Designing a minibinder for a pyrroline-5-carboxylate reductase family protein

The target is a pyrroline-5-carboxylate reductase family protein from Enterobacteriaceae, possibly just one domain of it.

Target sequence: MEKKSGFIGCGNMGKAILGGLIASGQVQPGQIWVYTPSPDKVAALHDQYGINAAQSAQEVAQVADIIFGAVKPGVMVKVLSDVAS

Starting minibinder, 91 residues: ERFRSFEVKSPYGGKPLRFEYLSDDKGRLLVEATDGDGNTVIAFMAKNREAFKEAIDLLEEAAEQIRDELSEEAMELIEALLEEARKIAEQ

Co-folded model of the target and the binder:
């Protein structure tokens, strides 16, 4: 799979989806960028799965072709707008 | 850019889930599902229609891998999102 995937926010639903994607074999961990507001959580996901730990939602939006999220509505729209600049 | 919205029965009971569609002038597509309190339950975005169709397939496969780990309510939410997202993909 050549497309890069991202996660903005990674609560219980996001972690389940991330685990499912990796388990499916459809996406390699190195093709996934994850950002959460909690650096400890993203570092743990990096250690557990080998995904790329992004430092911002904008980093995910710039890199990824597909983004999953479980964040407030305003956050997702703002991230998309900022990347367009 | 225009967006469509509609409501579906919440698998958690209470207020219906609201689905919103956005398409921007760069061809990016966003589907967002929010609960009746305005909290985003799940969303995904894709840079173009091809990536959007792939995101639907990826989410469906991911959900199958973890079906036994999700509540019936969570699975119903994911399935409702996928059903609506496929309608968008066919436009």
């Amino acid at each position: 799979m050549e497309k890069k995937s991202g996660f903005i926010g990674c609560g219980n639903m996001g972690k389940a989806i991330l685990g499912g994607l990796i388990a499916s074999g459809q996406v390699q961990p190195g093709q996934i960028w994850v950002y959460t507001p909690s650096p400890d959580k993203v570092a743990a996901l990096h250690d557990q799965y080998g995904i790329n730990a992004a430092q911002s939602a904008q980093e995910v939006a710039q890199v990824a072709d597909i983004i999953f999220g479980a964040v407030k509505p305003g956050v997702m729209v703002k991230v998309l707008s900022d990347v367009a600049s | 850019e225009r967006f469509r919205s509609f409501e579906v029965k919440s698998p958690y009971g209470g207020k219906p889930l609201r689905f919103e569609y956005l398409s921007d002038d760069k061809g990016r597509l966003l589907v967002e599902a929010t609960d009746g309190d305005g909290n985003t339950v799940i969303a995904f975005m894709a840079k173009n229609r091809e990536a959007f169709k792939e995101a639907i397939d990826l989410l469906e496969e991911a959900a199958e891998q973890i079906r036994d780990e999700l509540s019936e309510e969570a699975m119903e939410l994911i399935e409702a999102l996928l059903e609506e997202a496929r309608k968008i993909a066919e436009q």

All structures and binding effects here are computed rather than measured, and they may be mistaken.

The binder's A74, in its second helix, only grazes target M13. True or false: A74D would favor binding? True, by prediction, and this mutant becomes the running best. D74 rests against M13, although binder I42 loses target I17. No salt bridge appears, so the gain may come from the longer side chain's reach.

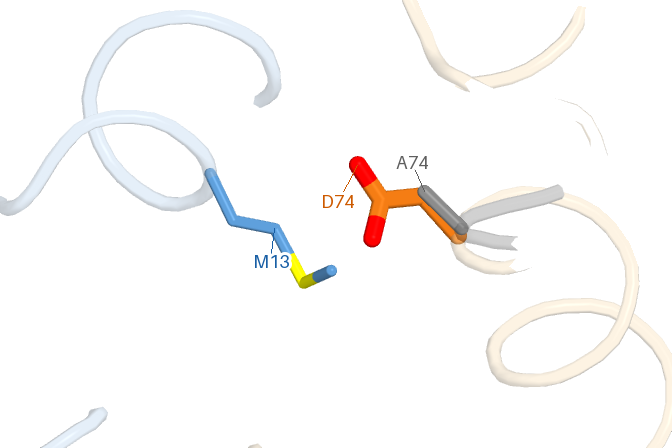
A74D beside target M13, with the old side chain in gray, the new one in orange and target residues in blue. Each close-up shows one of several predicted models, with close polar atoms joined by dashes; the discussion ignores those that don't recur across predictions.

Binder F44 and M45 lie in the fourth strand, F44 against target F68 and M45 against target I67 and L80. In the first helix, A51 touches target K3. In which direction does F44I/M45L/A51L push binding? Upward, the prediction says, and all three carry forward. I44 keeps F68. L45 retains the backbone hydrogen bond to I67 while its side chain meets target M76, V79, L80 and V83, and L51 adds target D65 and I66. Fuller hydrophobic packing is a plausible cause, but no single substitution can take the credit.

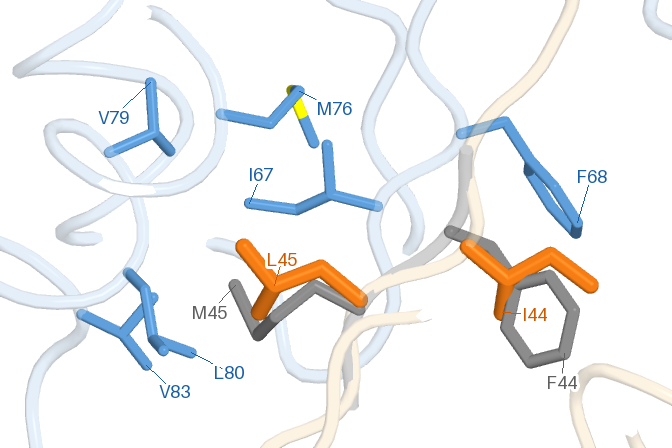
M45L and F44I with target I67, F68, M76, V79, L80 and V83.

In the same strand, binder V41 skims target M13, G69 and A70, and I42 skims I17 and G69. L51 sits against target K3, D65 and I66. Does V41K/I42V/L51I gain or lose affinity compared with the running best? It loses predicted affinity. K41 stays peripheral, V42 reaches M13 and I51 keeps leucine's partners. Binder L45, however, trades target V79 and V83 for I67, and R28 loses packing with V83, suggesting a looser fit along that target helix.

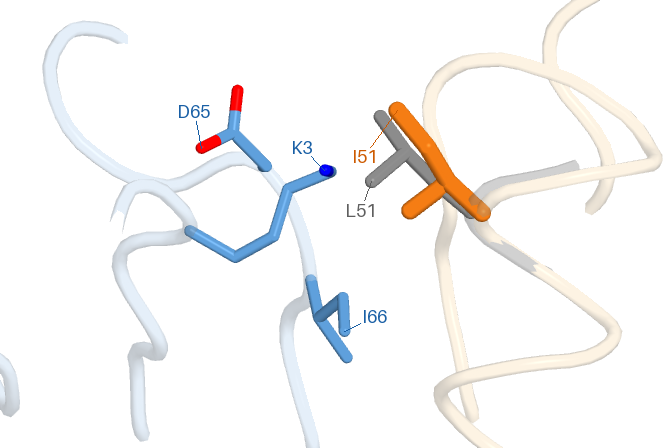
L51I with target K3, D65 and I66.

Binder G38, in a loop, brushes target P73, and V41 has only its faint contacts with M13, G69 and A70. Does G38R/V41N help, hurt or do neither? It is computed to be neutral, so the running best stands. R38 finds no lasting partner. N41 hydrogen-bonds to the backbone of target V71, but binder T40 gives up its own bond there, so the exchange may simply cancel out.

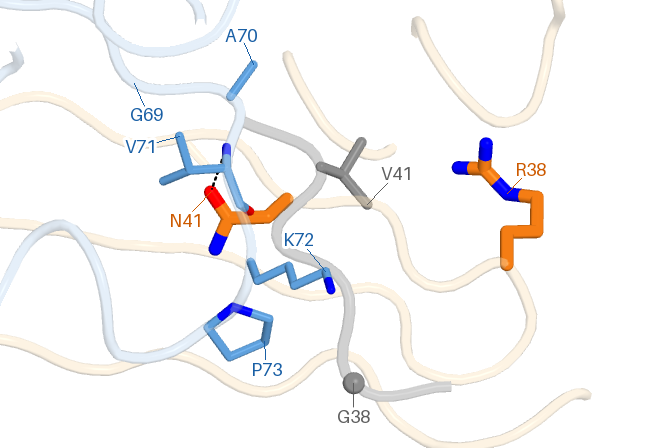
V41N and G38R near target G69, A70, V71, K72 and P73.

The binder's I66, in the first helix, leans on target A16. How does I66V rate as a modification? Harmful, most likely: predicted binding falls. V66 still touches A16, and binder L70 joins it. Farther off, binder R28 loses target V83 and L30 loses V77. The local contacts do not explain the decline.

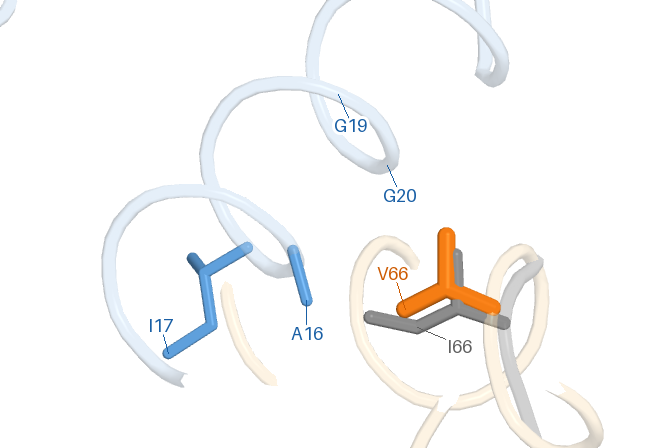
I66V with target A16, I17, G19 and G20.

Binder A43, in the fourth strand, pairs its backbone with target G69 and nestles against G69 and M76, while L51 touches target K3, D65 and I66. True or false: A43Q/L51I would favor binding? False; it is expected to disfavor it. Q43 adds hydrogen bonds to the backbone of target A70 and V71, and I51 keeps the same neighbors, but binder R28 and L30 lose target V83 and V77. Glutamine may crowd the strand pairing, or the fault may lie with isoleucine.

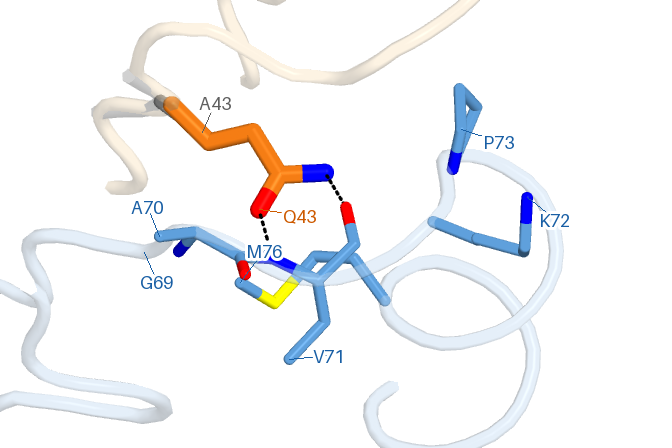
A43Q with target G69, A70, V71, K72, P73 and M76.

Which way does L51V push binding, applied alone to the binder leucine that lies against target K3, D65 and I66? Downward, in the prediction. V51 reaches the same residues, yet binder L45 loses target V79 and V83, and K47 also loses V83. Valine and isoleucine both branch close to the backbone, which helices tolerate less well. That could explain this loss and contribute to both L51I results.

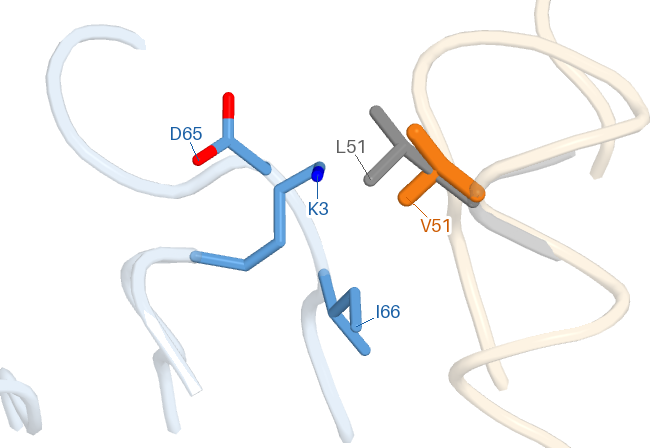
L51V with target K3, D65 and I66.

Binder V41 still only skims target M13, G69 and A70, and A43 sits against G69 and M76. Does V41G/A43S gain or lose affinity? It gains predicted affinity and becomes the running best. S43 keeps the backbone pairing with G69 and adds a side-chain hydrogen bond to that residue's backbone, while G41 makes only slight contact. Binder E32 and K26 gain bonds to the backbone of target G74 and A84, though R28 and T40 lose theirs to V83 and V71. Small residues may let the strand settle better, but neither substitution is tested alone.

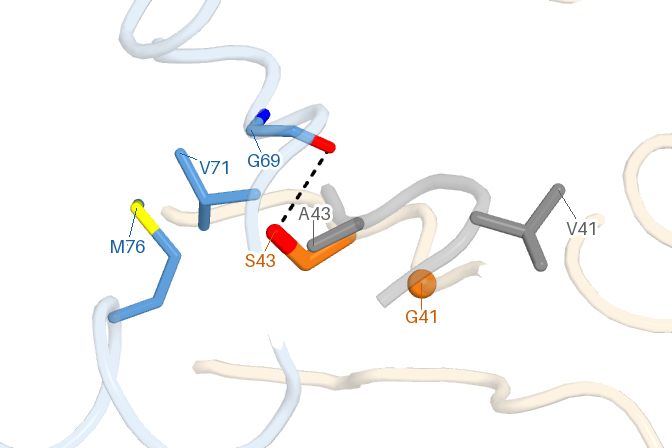
A43S and V41G with target G69, V71 and M76.

Binder D24, in the second strand, grazes target L80 and A84. T40, in a loop, touches target M13, and L59, in the first helix, meets I17 and F68. Does D24Q/T40V/L59I help, hurt or do neither? It hurts predicted binding badly. Q24 has no stable contact, V40 shifts to target A70, V71 and K72, and I59 keeps only F68. Binder I42 also loses I17 and I44 loses F68, so erosion of this hydrophobic cluster is a likely cause.

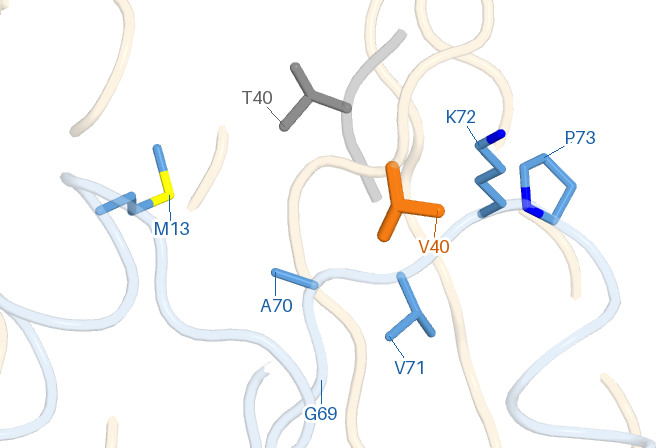
T40V with target M13, G69, A70, V71, K72 and P73.

The binder's loop residue N39 has no regular partner. In the first helix, L58 touches target L21, Q26 and V27, and Q65 touches G20, A23 and S24. What sort of modification is N39E/L58I/Q65E? Neutral, most likely, and it is not kept. E39 brushes target K72 and P73, I58 swaps L21 for F68, and E65 loses G20. A new hydrogen bond from binder E61 to target Q26 may offset lost packing around target I17.

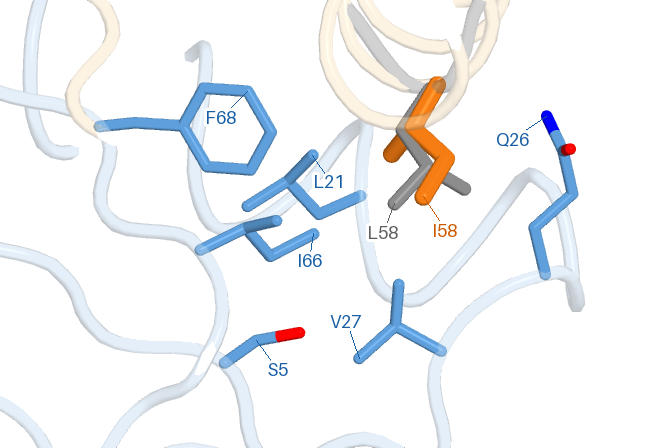
L58I with target S5, L21, Q26, V27, I66 and F68.

Binder A55, in the first helix, faces target I66 and F68. The binder's own I66 now touches target A16 and I17, and L77, in the second helix, grazes M13. True or false: A55N/I66R/L77V would favor binding? False; modelled binding weakens. N55 and R66 hydrogen-bond to the backbone of target I67 and G19, respectively, and V77 has no lasting contact. Target I17 gains binder A62 but loses positions 42, 66 and 78. The new bonds may not repay the cost of placing polar groups on a greasy surface.

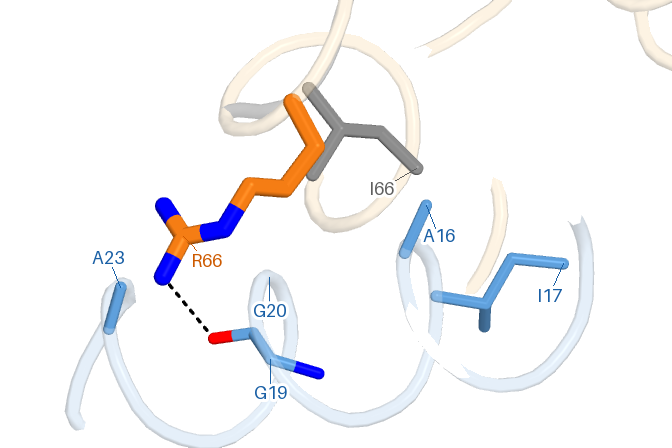
I66R with target A16, I17, G19, G20 and A23.

Binder L22, in the second strand, rests on target L80. S43 hydrogen-bonds to target G69, and L70, in a loop, touches A16. In which direction does L22F/S43I/L70P push binding? Steeply downward, by prediction. Neither F22 nor P70 holds a contact. I43 keeps the backbone pairing and reaches target M76, but cannot make serine's side-chain bond. Each substitution removes an interaction, so all could share the blame.

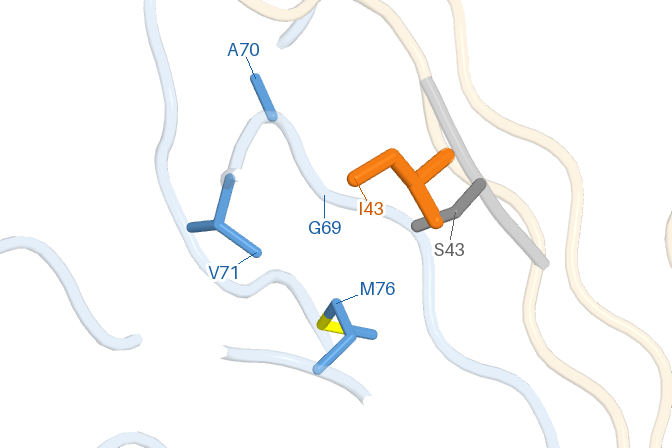
S43I with target G69, A70, V71 and M76.

Binder E61, in the first helix, lies at the fringe of target S24 and Q26. Does E61A gain or lose affinity? Neither; predicted affinity is conserved, and E61 stays. Alanine is just as marginally engaged, which suggests that the glutamate contributes little here.

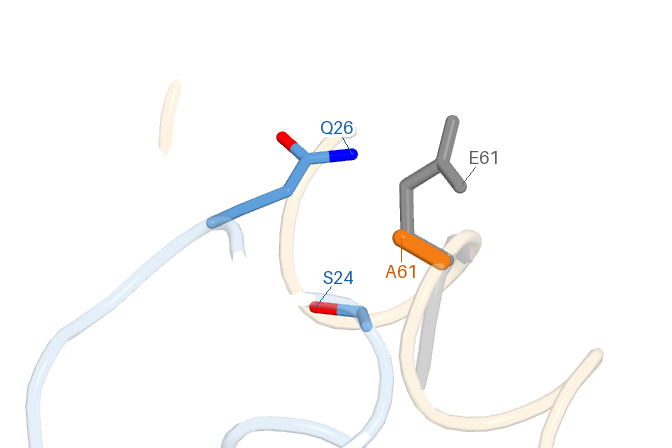
E61A with target S24 and Q26.

Binder L22 touches target L80, R28 in the third strand lies across L80 and A84, and S43 bonds to G69. Does L22D/R28E/S43T help, hurt or do neither? It hurts, and the predicted loss is large. D22 and E28 both disengage, binder L30 loses target M76 and V77, and K26 loses its bond to A84. T43 keeps the backbone pairing but lacks serine's extra bond. Carboxylates probably suit this hydrophobic target helix poorly, though threonine may contribute too.

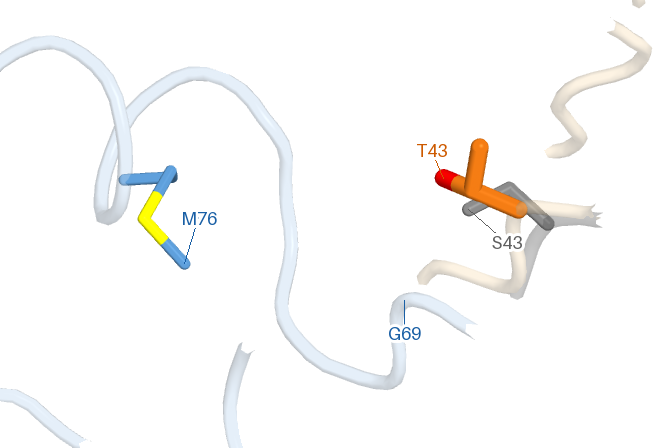
S43T with target G69 and M76.

Binder R28 covers target L80 and A84, I44 meets F68, and L70 meets A16. How does R28I/I44V/L70F rate as a modification? Very harmful, most likely. I28 keeps only L80, V44 still touches F68, and F70 adds target M13. Meanwhile binder D74 loses M13, L22 loses L80, and E32 loses its bond to target G74. Phenylalanine may displace D74, and isoleucine may lack arginine's reach, but their effects cannot be separated.

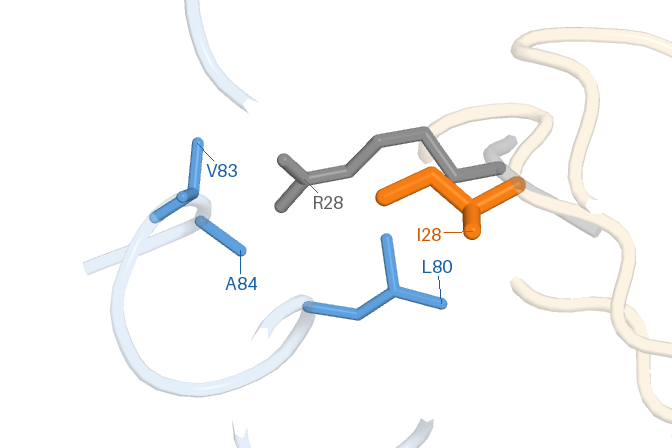
R28I with target L80, V83 and A84.

Binder S43 bonds to target G69, Q65 lies along G20, A23 and S24, and I66 touches A16 and I17. True or false: S43K/Q65H/I66V would favor binding? False; it is predicted to disfavor binding strongly. K43 keeps the backbone pairing and touches target M76 but loses the side-chain bond. H65 retains only S24, and V66 only A16. Lysine may be too large for this spot, with thinner helix packing adding to the cost.

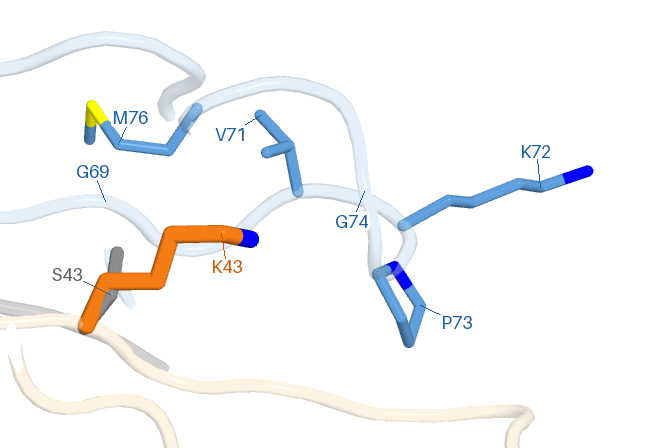
S43K with target G69, V71, K72, P73, G74 and M76.

Which way does I66V alone push binding now that the binder carries G41 and S43, and its I66 touches both target A16 and I17? Nowhere; predicted binding stays put, and isoleucine is kept. V66 and binder I42 lose I17, while binder L70 gains target M13, perhaps in compensation. The same substitution was unfavorable earlier, so its effect seems to depend on the surrounding design. It is also unlikely to explain the previous mutant's steep fall by itself.

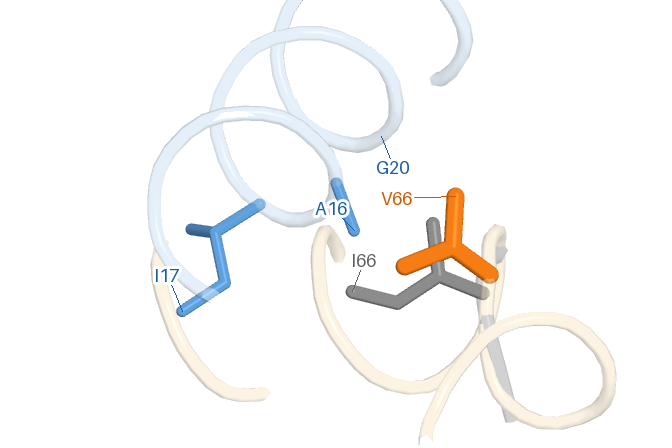
I66V with target A16, I17 and G20.

The best design overall is V41G/A43S/F44I/M45L/A51L/A74D. It is predicted to bind far better than the start, and its interface is modelled with confidence.

Final sequence: ERFRSFEVKSPYGGKPLRFEYLSDDKGRLLVEATDGDGNTGISILAKNRELFKEAIDLLEEAAEQIRDELSEEDMELIEALLEEARKIAEQ

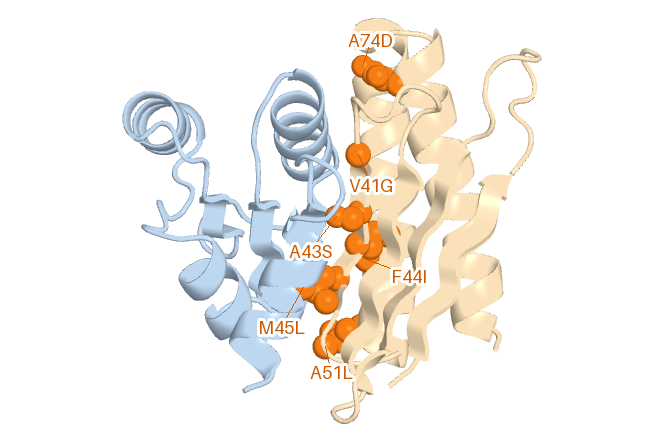
The final complex, with the target in pale blue, the binder in pale orange and side chains that differ from the start as orange spheres.

The predictions favor a binder that pairs its backbone with the target's strand, joining binder positions 43, 45 and 47 to target G69, I67 and D65. Position 43 does best small, with serine bonding to G69 and glycine nearby at 41. Every mutant with a larger residue at 43 fares worse, though always alongside other substitutions.

Hydrophobic side chains flank that pairing. Binder L22, L30 and L45, with the long R28, cover the target helix around M76 and L80. Binder I42, I44, A55, L59 and I78 cover target I17 and F68, while L58, A62, Q65, I66 and L70 follow the target from A16 to V27. Leucine is favored at 51, and aspartate at 74 beside target M13. At the edge, binder K47 and E54 form salt bridges with target D65 and K3, whereas E61 appears dispensable.

The predictions argue against valine, and probably isoleucine, at 51. More tentatively, they disfavor acids facing target L80, polar residues at binder 55 and 66, and replacing L70 with proline or phenylalanine. Extra hydrogen bonds do not seem to pay when hydrophobic packing is lost in exchange.